Substitutions in a nanobody against a DUF4258 domain-containing protein

The starting design is a nanobody of 122 residues: QVQLVESGGGLVQPGGSLRLSCAASGFTFRPIVMGWYRQAPGKQRELVARFFVGGLTDYADSVKGRFTISGDNAKNTVYLQMNSLKPEDTAVYYCNAKSPRRGGGGGTEEYWGQGTQVTVSS

Its target is a DUF4258 domain-containing protein from Halomonadaceae: MKRTAFCDRFQRPVQVTRHAAERMALRRISQEQLETLLEHGSIRHKDDVRLWIAMALAERQDNLVCAAVVLEDRLIVKTVMHHFPWEN

Here is the predicted structure of the unmutated complex.
């Protein structure tokens, strides 16, 4: 029984949707890599609540890795992407 | 009830400094962004600076390099350090905060403080 991960950067527990979890498995993104991404990735706001958080993660050939997240009472990870470019 | 309490305004000579504080309380959900807007007589309220949870900041061009916003996410408090003040900075400064709307859906609720007067004059 693991507790929900907590992101210090956003002072919020992390919730990974079923869709995002499936994408993490497909792209071989570990929970630890996700946590690193959320704490340290570069942020771009789409609006007040929707963010993209991206960084290069060590020893991957498919960078950047990006999470699309929503800020609510928790940090909701809606999906993850790889080969992510910082464009529009 | 949600409250935003500003402090730190006052009268200062050109070139002087002031530090504004805004303490937020009573939120069901913690704010995702807090910031400062200002309104001079006869002018529209304008953004001065914003502090997002996660550490990003946003400034009006007219204050970049002179004003610094900072925050304590754990205490829902934001500060505005105002240096090199000019007469055109004279305005009422309002604290603003947005929090997530209940039930999700991506919307926010917006709240305003009562304002604190900053006057820059010889």
């Amino acid at each position: 029984m693991k507790r929900t991960a907590f992101c210090d950067r956003f002072q919020r527990p992390v919730q990974v949707t079923r869709h995002a979890a499936e994408r993490m498995a497909l792209r071989r993104i570990s929970q630890e890599q996700l946590e690193t991404l959320l704490e340290h990735g570069s942020i771009r706001h789409k609006d007040d609540v929707r963010l993209w958080i991206a960084m290069a993660l060590a020893e991957r050939q498919d960078n950047l890795v990006c999470a699309a997240v929503v800020l609510e009472d928790r940090l909701i990870v809606k999906t993850v992407m790889h080969h992510f470019p910082w464009e529009n | 009830q949600v409250q935003l309490v500003e402090s730190g305004g006052g009268l200062v000579q050109p070139g002087g400094s002031l530090r504004l504080s805004c303490a937020a309380s009573g939120f069901t959900f913690r704010p995702i962004v807090m910031g400062w807007y200002r309104q001079a007589p006869g002018k529209q309220r304008e953004l001065v600076a914003r502090f997002f949870v996660g550490g990003l900041t946003d400034y009006a061009d007219s204050v970049k390099g002179r004003f610094t916003i900072s925050g304590d996410n754990a205490k829902n408090t934001v500060y505005l350090q105002m240096n090199s003040l000019k007469p055109e900075d004279t305005a009422v400064y309002y604290c603003n905060a947005k929090s997530p709307r209940r039930g999700g859906g991506g919307g926010t609720e917006e709240y305003w403080g009562q304002g604190t007067q900053v006057t820059v004059s010889s």

All structures here are modelled, and all effects on binding are computed from them, not measured. Residues are numbered sequentially along each chain, not by an antibody scheme.

The nanobody meets the target with all three binding loops. In CDR1, Phe29 rests against target Asp73, Arg30 hydrogen-bonds to the backbone of target Gln11 and through its own backbone to target Arg12, and Ile32 lies against target Asp48, Val49 and Leu71. In CDR2, Phe52 meets target His45, Val53 covers target Phe10 and Leu71, and Leu56 touches target Ile43. In CDR3, Lys98 forms a salt bridge with target Asp48, and Pro100 sits against target Glu72.

1. Do Arg30Pro in CDR1 and Pro100Ala in CDR3 improve the fit to the target? Yes, predicted binding improves, and both are carried forward. Pro30 trades arginine's hydrogen bond to target Gln11 for packing against it and keeps the backbone bond to target Arg12, while Ala100 still meets target Glu72. Binder Phe29 gains contact with target Arg12 and Pro13, and the backbone of binder Gly54 bonds to target Arg9, although some packing against target Val49 and Asp48 is lost. Proline may hold CDR1 in a useful shape, but neither substitution can be credited alone.

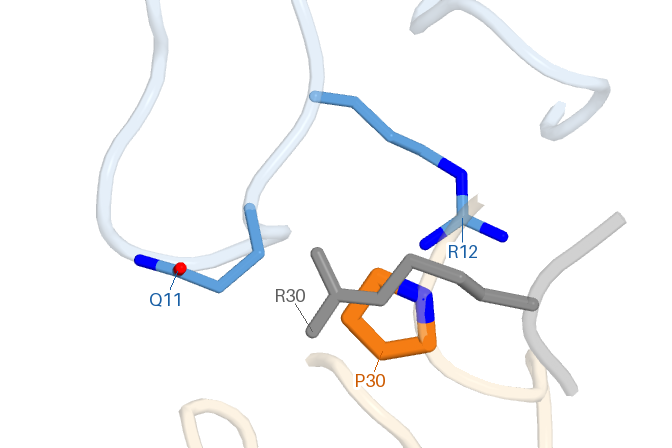
Arg30Pro beside target Gln11 and Arg12, with the old side chain gray, the new one orange and target residues blue. Here and below, any dashes link polar atoms that lie close in one sampled model; a bond that most other predictions lack is treated as absent in the text.

2. Is Phe29Ser in CDR1 with Gly104Asp in CDR3 a gain, a loss or neutral? Neutral, by prediction, so neither is kept. Ser29 only grazes the target where the ring lay against Arg12, Pro13 and Asp73, and Asp104, like the glycine, hardly reaches target Glu72. Binder Arg102 gains a salt bridge to target Asp73 and binder Gly103 a backbone hydrogen bond to target Glu72, which may offset the lost packing.

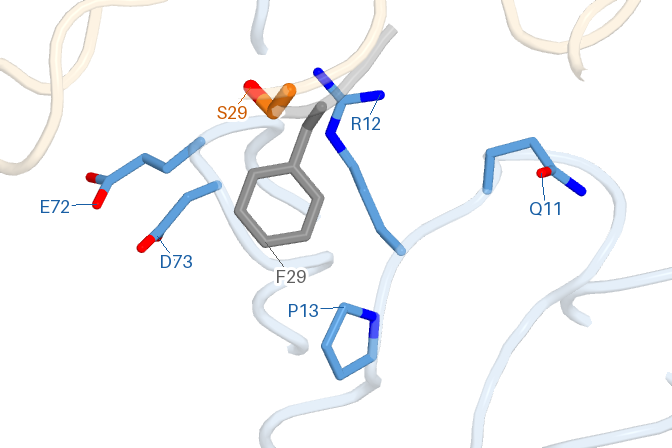
Phe29Ser with target Arg12, Pro13, Glu72 and Asp73.

3. If Ile32Val in CDR1 is the only difference from the best design so far, does binding stay the same? No, it is predicted to increase, and Val32 is kept. Isoleucine lies against target Asp48 and Leu71, whereas valine, one carbon smaller, lies against Val49 and Leu71. Both partners are now hydrophobic, which probably suits a nonpolar side chain better. The gain comes even though binder Phe29 loses touch with target Pro13.

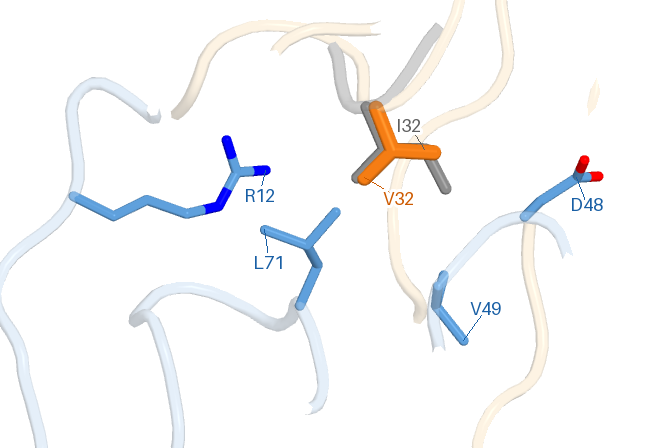
Ile32Val with target Asp48, Val49 and Leu71.

4. If Gly54Tyr enters CDR2 and Gly106Val enters CDR3, does binding go down? Yes, predicted binding drops, and both are discarded. Tyr54 lies against target Phe10, Ile43 and Leu51, but glycine's backbone hydrogen bond to target Arg9 is gone. Binder Phe52 also comes off target His45, and binder Leu56 off target Ile43. Position 106 gives up only a faint contact with target Val49, so the likelier cause is that the tyrosine ring displaces its neighbours.

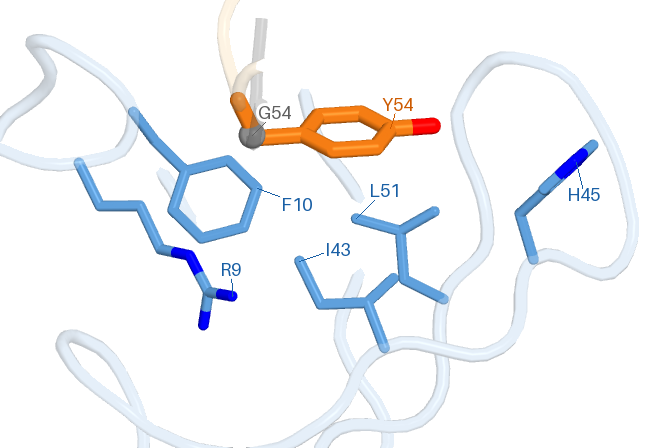
Gly54Tyr with target Arg9, Phe10, Ile43, His45 and Leu51.

5. Is it true that a variant with Gly54Ile and Leu56Ile in CDR2 and Gly105Asn in CDR3 outperforms the best design so far? No, it is predicted to do far worse and is set aside. Beforehand, Gly54 bonds to target Arg9, Leu56 meets target Ile43 and Gly105 brushes target Glu72. The variant cannot be placed reliably on the target, so its contacts offer no explanation. Two beta-branched residues might strain CDR2, but that is conjecture.

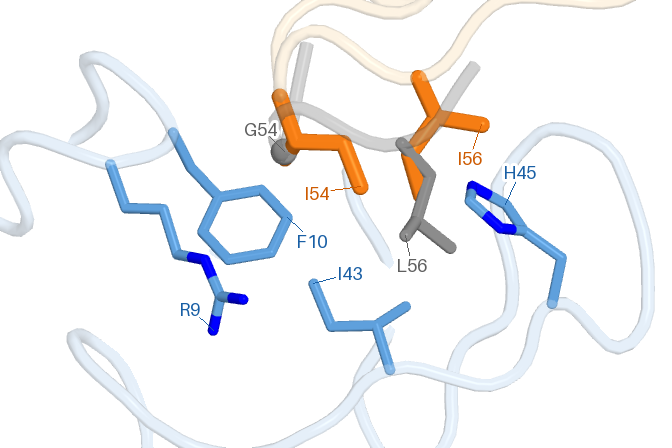
Gly54Ile and Leu56Ile with target Arg9, Phe10, Ile43 and His45.

6. Do Phe29Asp and Pro30Gly in CDR1, with Gly103Trp in CDR3, favour binding or disfavour it? They disfavour it in the model, and none is kept. Asp29 and Gly30 both make backbone hydrogen bonds to target Arg12, but proline's packing against target Gln11 disappears. Trp103 finds no lasting partner where glycine skimmed target Glu72. A looser loop could be responsible, as could the negative charge of Asp29, which takes the ring's place against target Asp73.

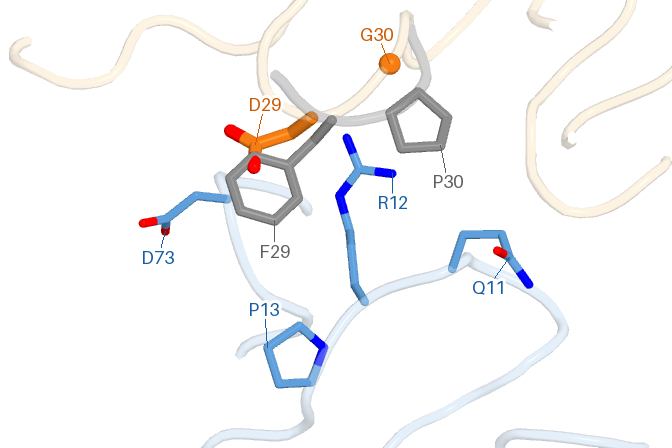
Phe29Asp and Pro30Gly with target Gln11, Arg12, Pro13 and Asp73.

7. Does Val32Arg in CDR1 improve complementarity at the interface? No, predicted binding becomes far worse, and valine stays. Arginine keeps the contacts with target Val49 and Leu71, and adds a hydrogen bond to the Leu71 backbone and a salt bridge with target Glu72. These contacts do not explain the loss. One inference is that drawing a large charged group out of water beside a hydrophobic patch costs more than the new bonds return.

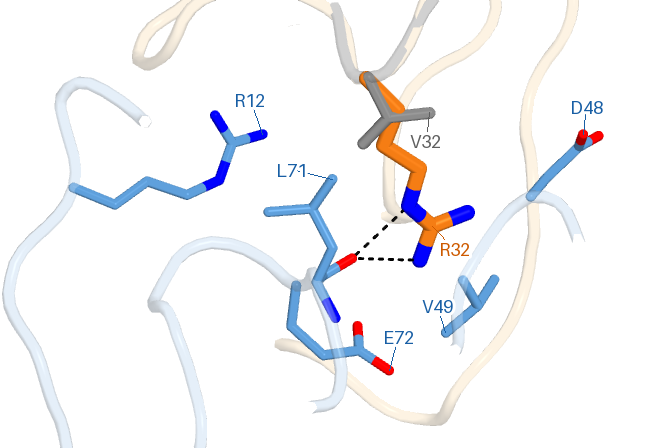
Val32Arg with target Val49, Leu71 and Glu72.

8. Do Gly104Ser and Gly106Asn, both in CDR3, count as a gain, a loss or neutral? The computed effect is neutral, and the glycines remain. Gly104 has a backbone hydrogen bond to target Glu72 in the best design so far, and serine reduces this to a glancing contact. Asn106 skims target Asp47, Val49 and Arg50, where glycine skimmed only Val49. This stretch of the loop seems to contribute little.

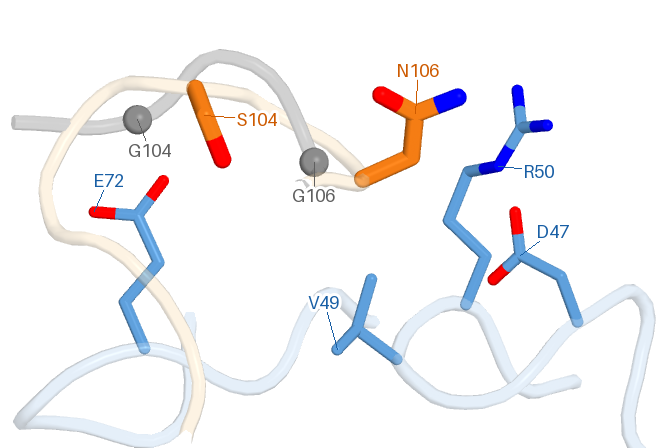
Gly104Ser and Gly106Asn with target Asp47, Val49, Arg50 and Glu72.

9. With Pro30Glu in CDR1 as the only substitution, does binding remain the same? No, it is predicted to fall sharply, so proline stays. Glutamate keeps the backbone hydrogen bond to target Arg12 and adds a salt bridge to it, but loses the packing against target Gln11. New contacts from binder Lys98 to target Asp48 and from binder Gly105 to target Arg50 do not compensate. Proline's rigidity and fit appear to be worth more here than a matched charge.

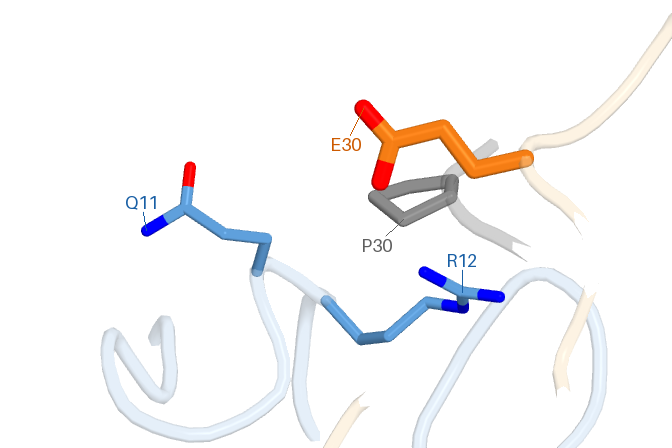
Pro30Glu with target Gln11 and Arg12.

10. If Gly107Asp is introduced in CDR3, does binding go down? No, predicted binding holds steady, and the best design so far is unchanged. Neither residue has a stable contact with the target, so the new charge probably stays in water. Binder Phe29 regains contact with target Pro13, to no evident benefit.

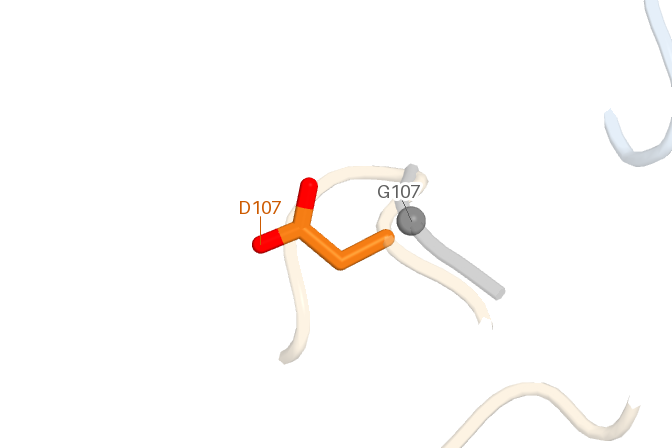
Gly107Asp, with no target residue near enough to be drawn.

11. Is it true that Gly54Ala in CDR2 outperforms the best design so far? No, it is expected to bind less well and is not kept. Alanine touches target Arg9 and Phe10, but the backbone hydrogen bond to Arg9 is lost, as it is with tyrosine. Since one methyl group is enough to do this, the bond may need a close approach or a backbone shape that glycine most easily allows.

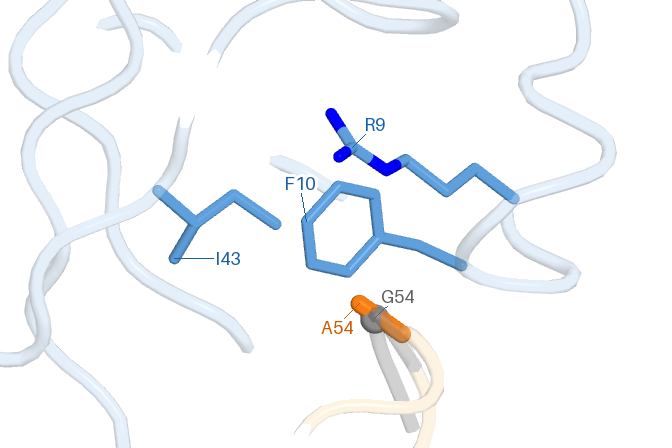
Gly54Ala with target Arg9, Phe10 and Ile43.

12. Does Phe29Tyr in CDR1, with Ala100Thr and Gly106Asn in CDR3, favour binding or disfavour it? The set is predicted to disfavour it and is dropped. Tyr29 reaches target Arg12 and Pro13 as well as Asp73. Thr100 stays against target Glu72 and adds a hydrogen bond to Asp73, while position 106 loses its faint touch on target Val49. The contacts mostly grow, so they do not account for the loss, and no single substitution can be blamed.

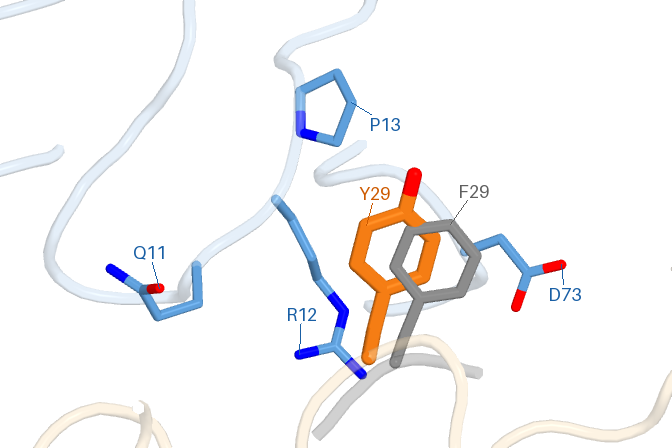
Phe29Tyr with target Arg12, Pro13 and Asp73.

13. Does Phe29Val in CDR1, with Gly104Tyr and Gly105Lys in CDR3, improve the match to the target? Yes, modelled binding improves, and all three join the best design so far. Val29 lies against target Arg12 and Asp73, where phenylalanine met only Asp73. Tyr104 and Lys105 have no lasting contacts, giving up a backbone hydrogen bond and a light touch, respectively, on target Glu72. Valine may fit better, or replacing two glycines may steady CDR3, but this step cannot separate the effects.

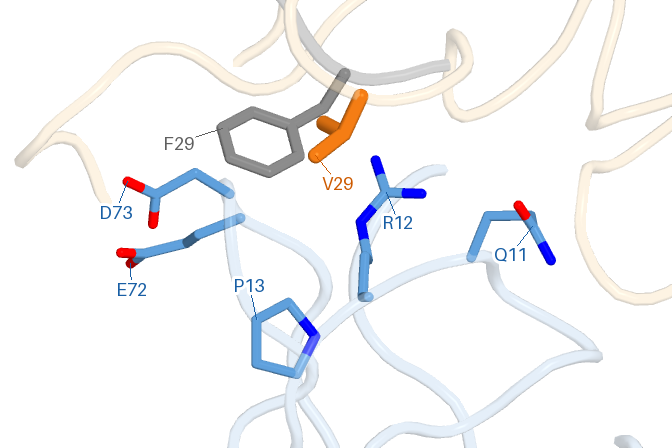
Phe29Val with target Arg12, Pro13 and Asp73.

14. Is the binder's Arg50Gly in CDR2, with Thr108Pro in CDR3, a gain, a loss or neutral? It is a predicted loss, and neither is kept. Position 50 loses a marginal contact with target Asp48, and Pro108 grazes target Asp48 and Val49 just as threonine does. Such small changes explain little. The arginine may support the loops or offer a helpful charge near Asp48, or proline may distort CDR3.

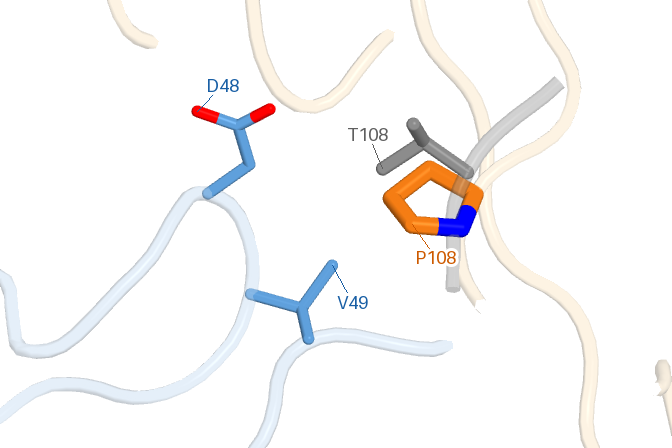
Thr108Pro with target Asp48 and Val49.

15. If Val32Leu in CDR1 and Phe52Tyr and Gly54Asn in CDR2 are the only differences, does binding stay the same? No, computed binding decreases greatly, and all three are discarded. The original residues all touch the target: Val32 at Val49 and Leu71, Phe52 at His45 and Gly54 at Arg9. No dependable arrangement of the new complex emerges, so the loss cannot be traced to a particular contact.

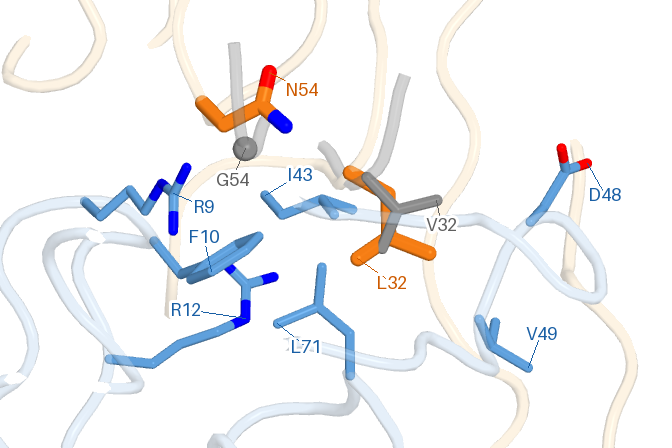
Val32Leu and Gly54Asn with target Arg9, Phe10, Val49 and Leu71.

16. If Gly54Asn is introduced alone, does binding go down? Yes, predicted binding drops steeply, and glycine stays. Asn54 meets target Phe10 and Ile43 and hydrogen-bonds to target His45, and binder Arg50 gains a salt bridge with target Asp48. However, the backbone bond to target Arg9 is lost, and binder Val53 comes off target Leu71. This substitution could be enough to explain step 15, though that does not show the other two there to be harmless.

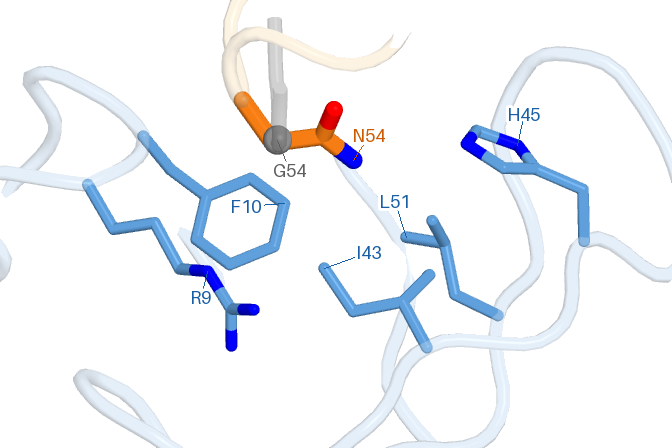
Gly54Asn with target Arg9, Phe10, Ile43 and His45.

The best design overall is the one from step 13: QVQLVESGGGLVQPGGSLRLSCAASGFTVPPVVMGWYRQAPGKQRELVARFFVGGLTDYADSVKGRFTISGDNAKNTVYLQMNSLKPEDTAVYYCNAKSARRGYKGGTEEYWGQGTQVTVSS

It carries Phe29Val, Arg30Pro, Ile32Val, Pro100Ala, Gly104Tyr and Gly105Lys. It is predicted to bind far better than the starting design, and its interface is modelled with confidence.

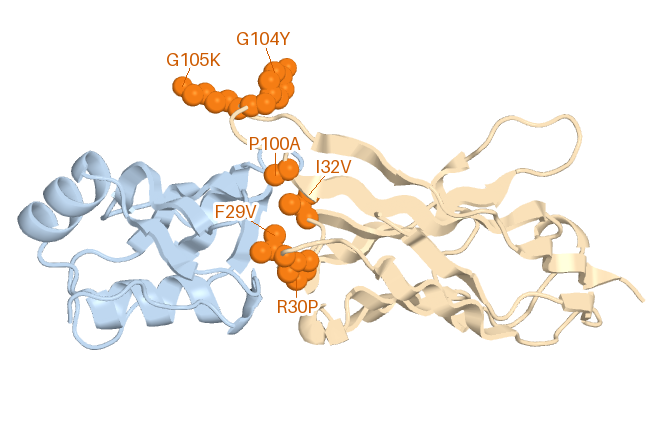
The final complex, with the target pale blue, the binder pale orange and the side chains that differ from the start as orange spheres.

Against this target, the predictions favour an interface carried mainly by CDR1 and CDR2. In CDR1 they favour compact nonpolar side chains: Val32 against target Val49 and Leu71, and Pro30 against target Gln11 with its backbone bonded to Arg12. Val29, against target Arg12 and Asp73, fits this pattern, although its benefit is not isolated.

In CDR2 they favour glycine at position 54, with its backbone bonded to target Arg9, since every variant with a side chain there fares worse. Around it, hydrophobic Phe52, Val53 and Leu56 cover target His45, Phe10, Leu71 and Ile43. The binder's framework Asn73 bonds to the backbone of target Arg9, and its Lys98 pairs with target Asp48, though none of these supporting residues is varied alone. Binder positions 104 to 107 make little contact and appear more tolerant.

The predictions argue against replacing Gly54, putting glutamate at position 30 or putting arginine at position 32. At these sites, added hydrogen bonds and salt bridges do not make up for losing a small residue that fits.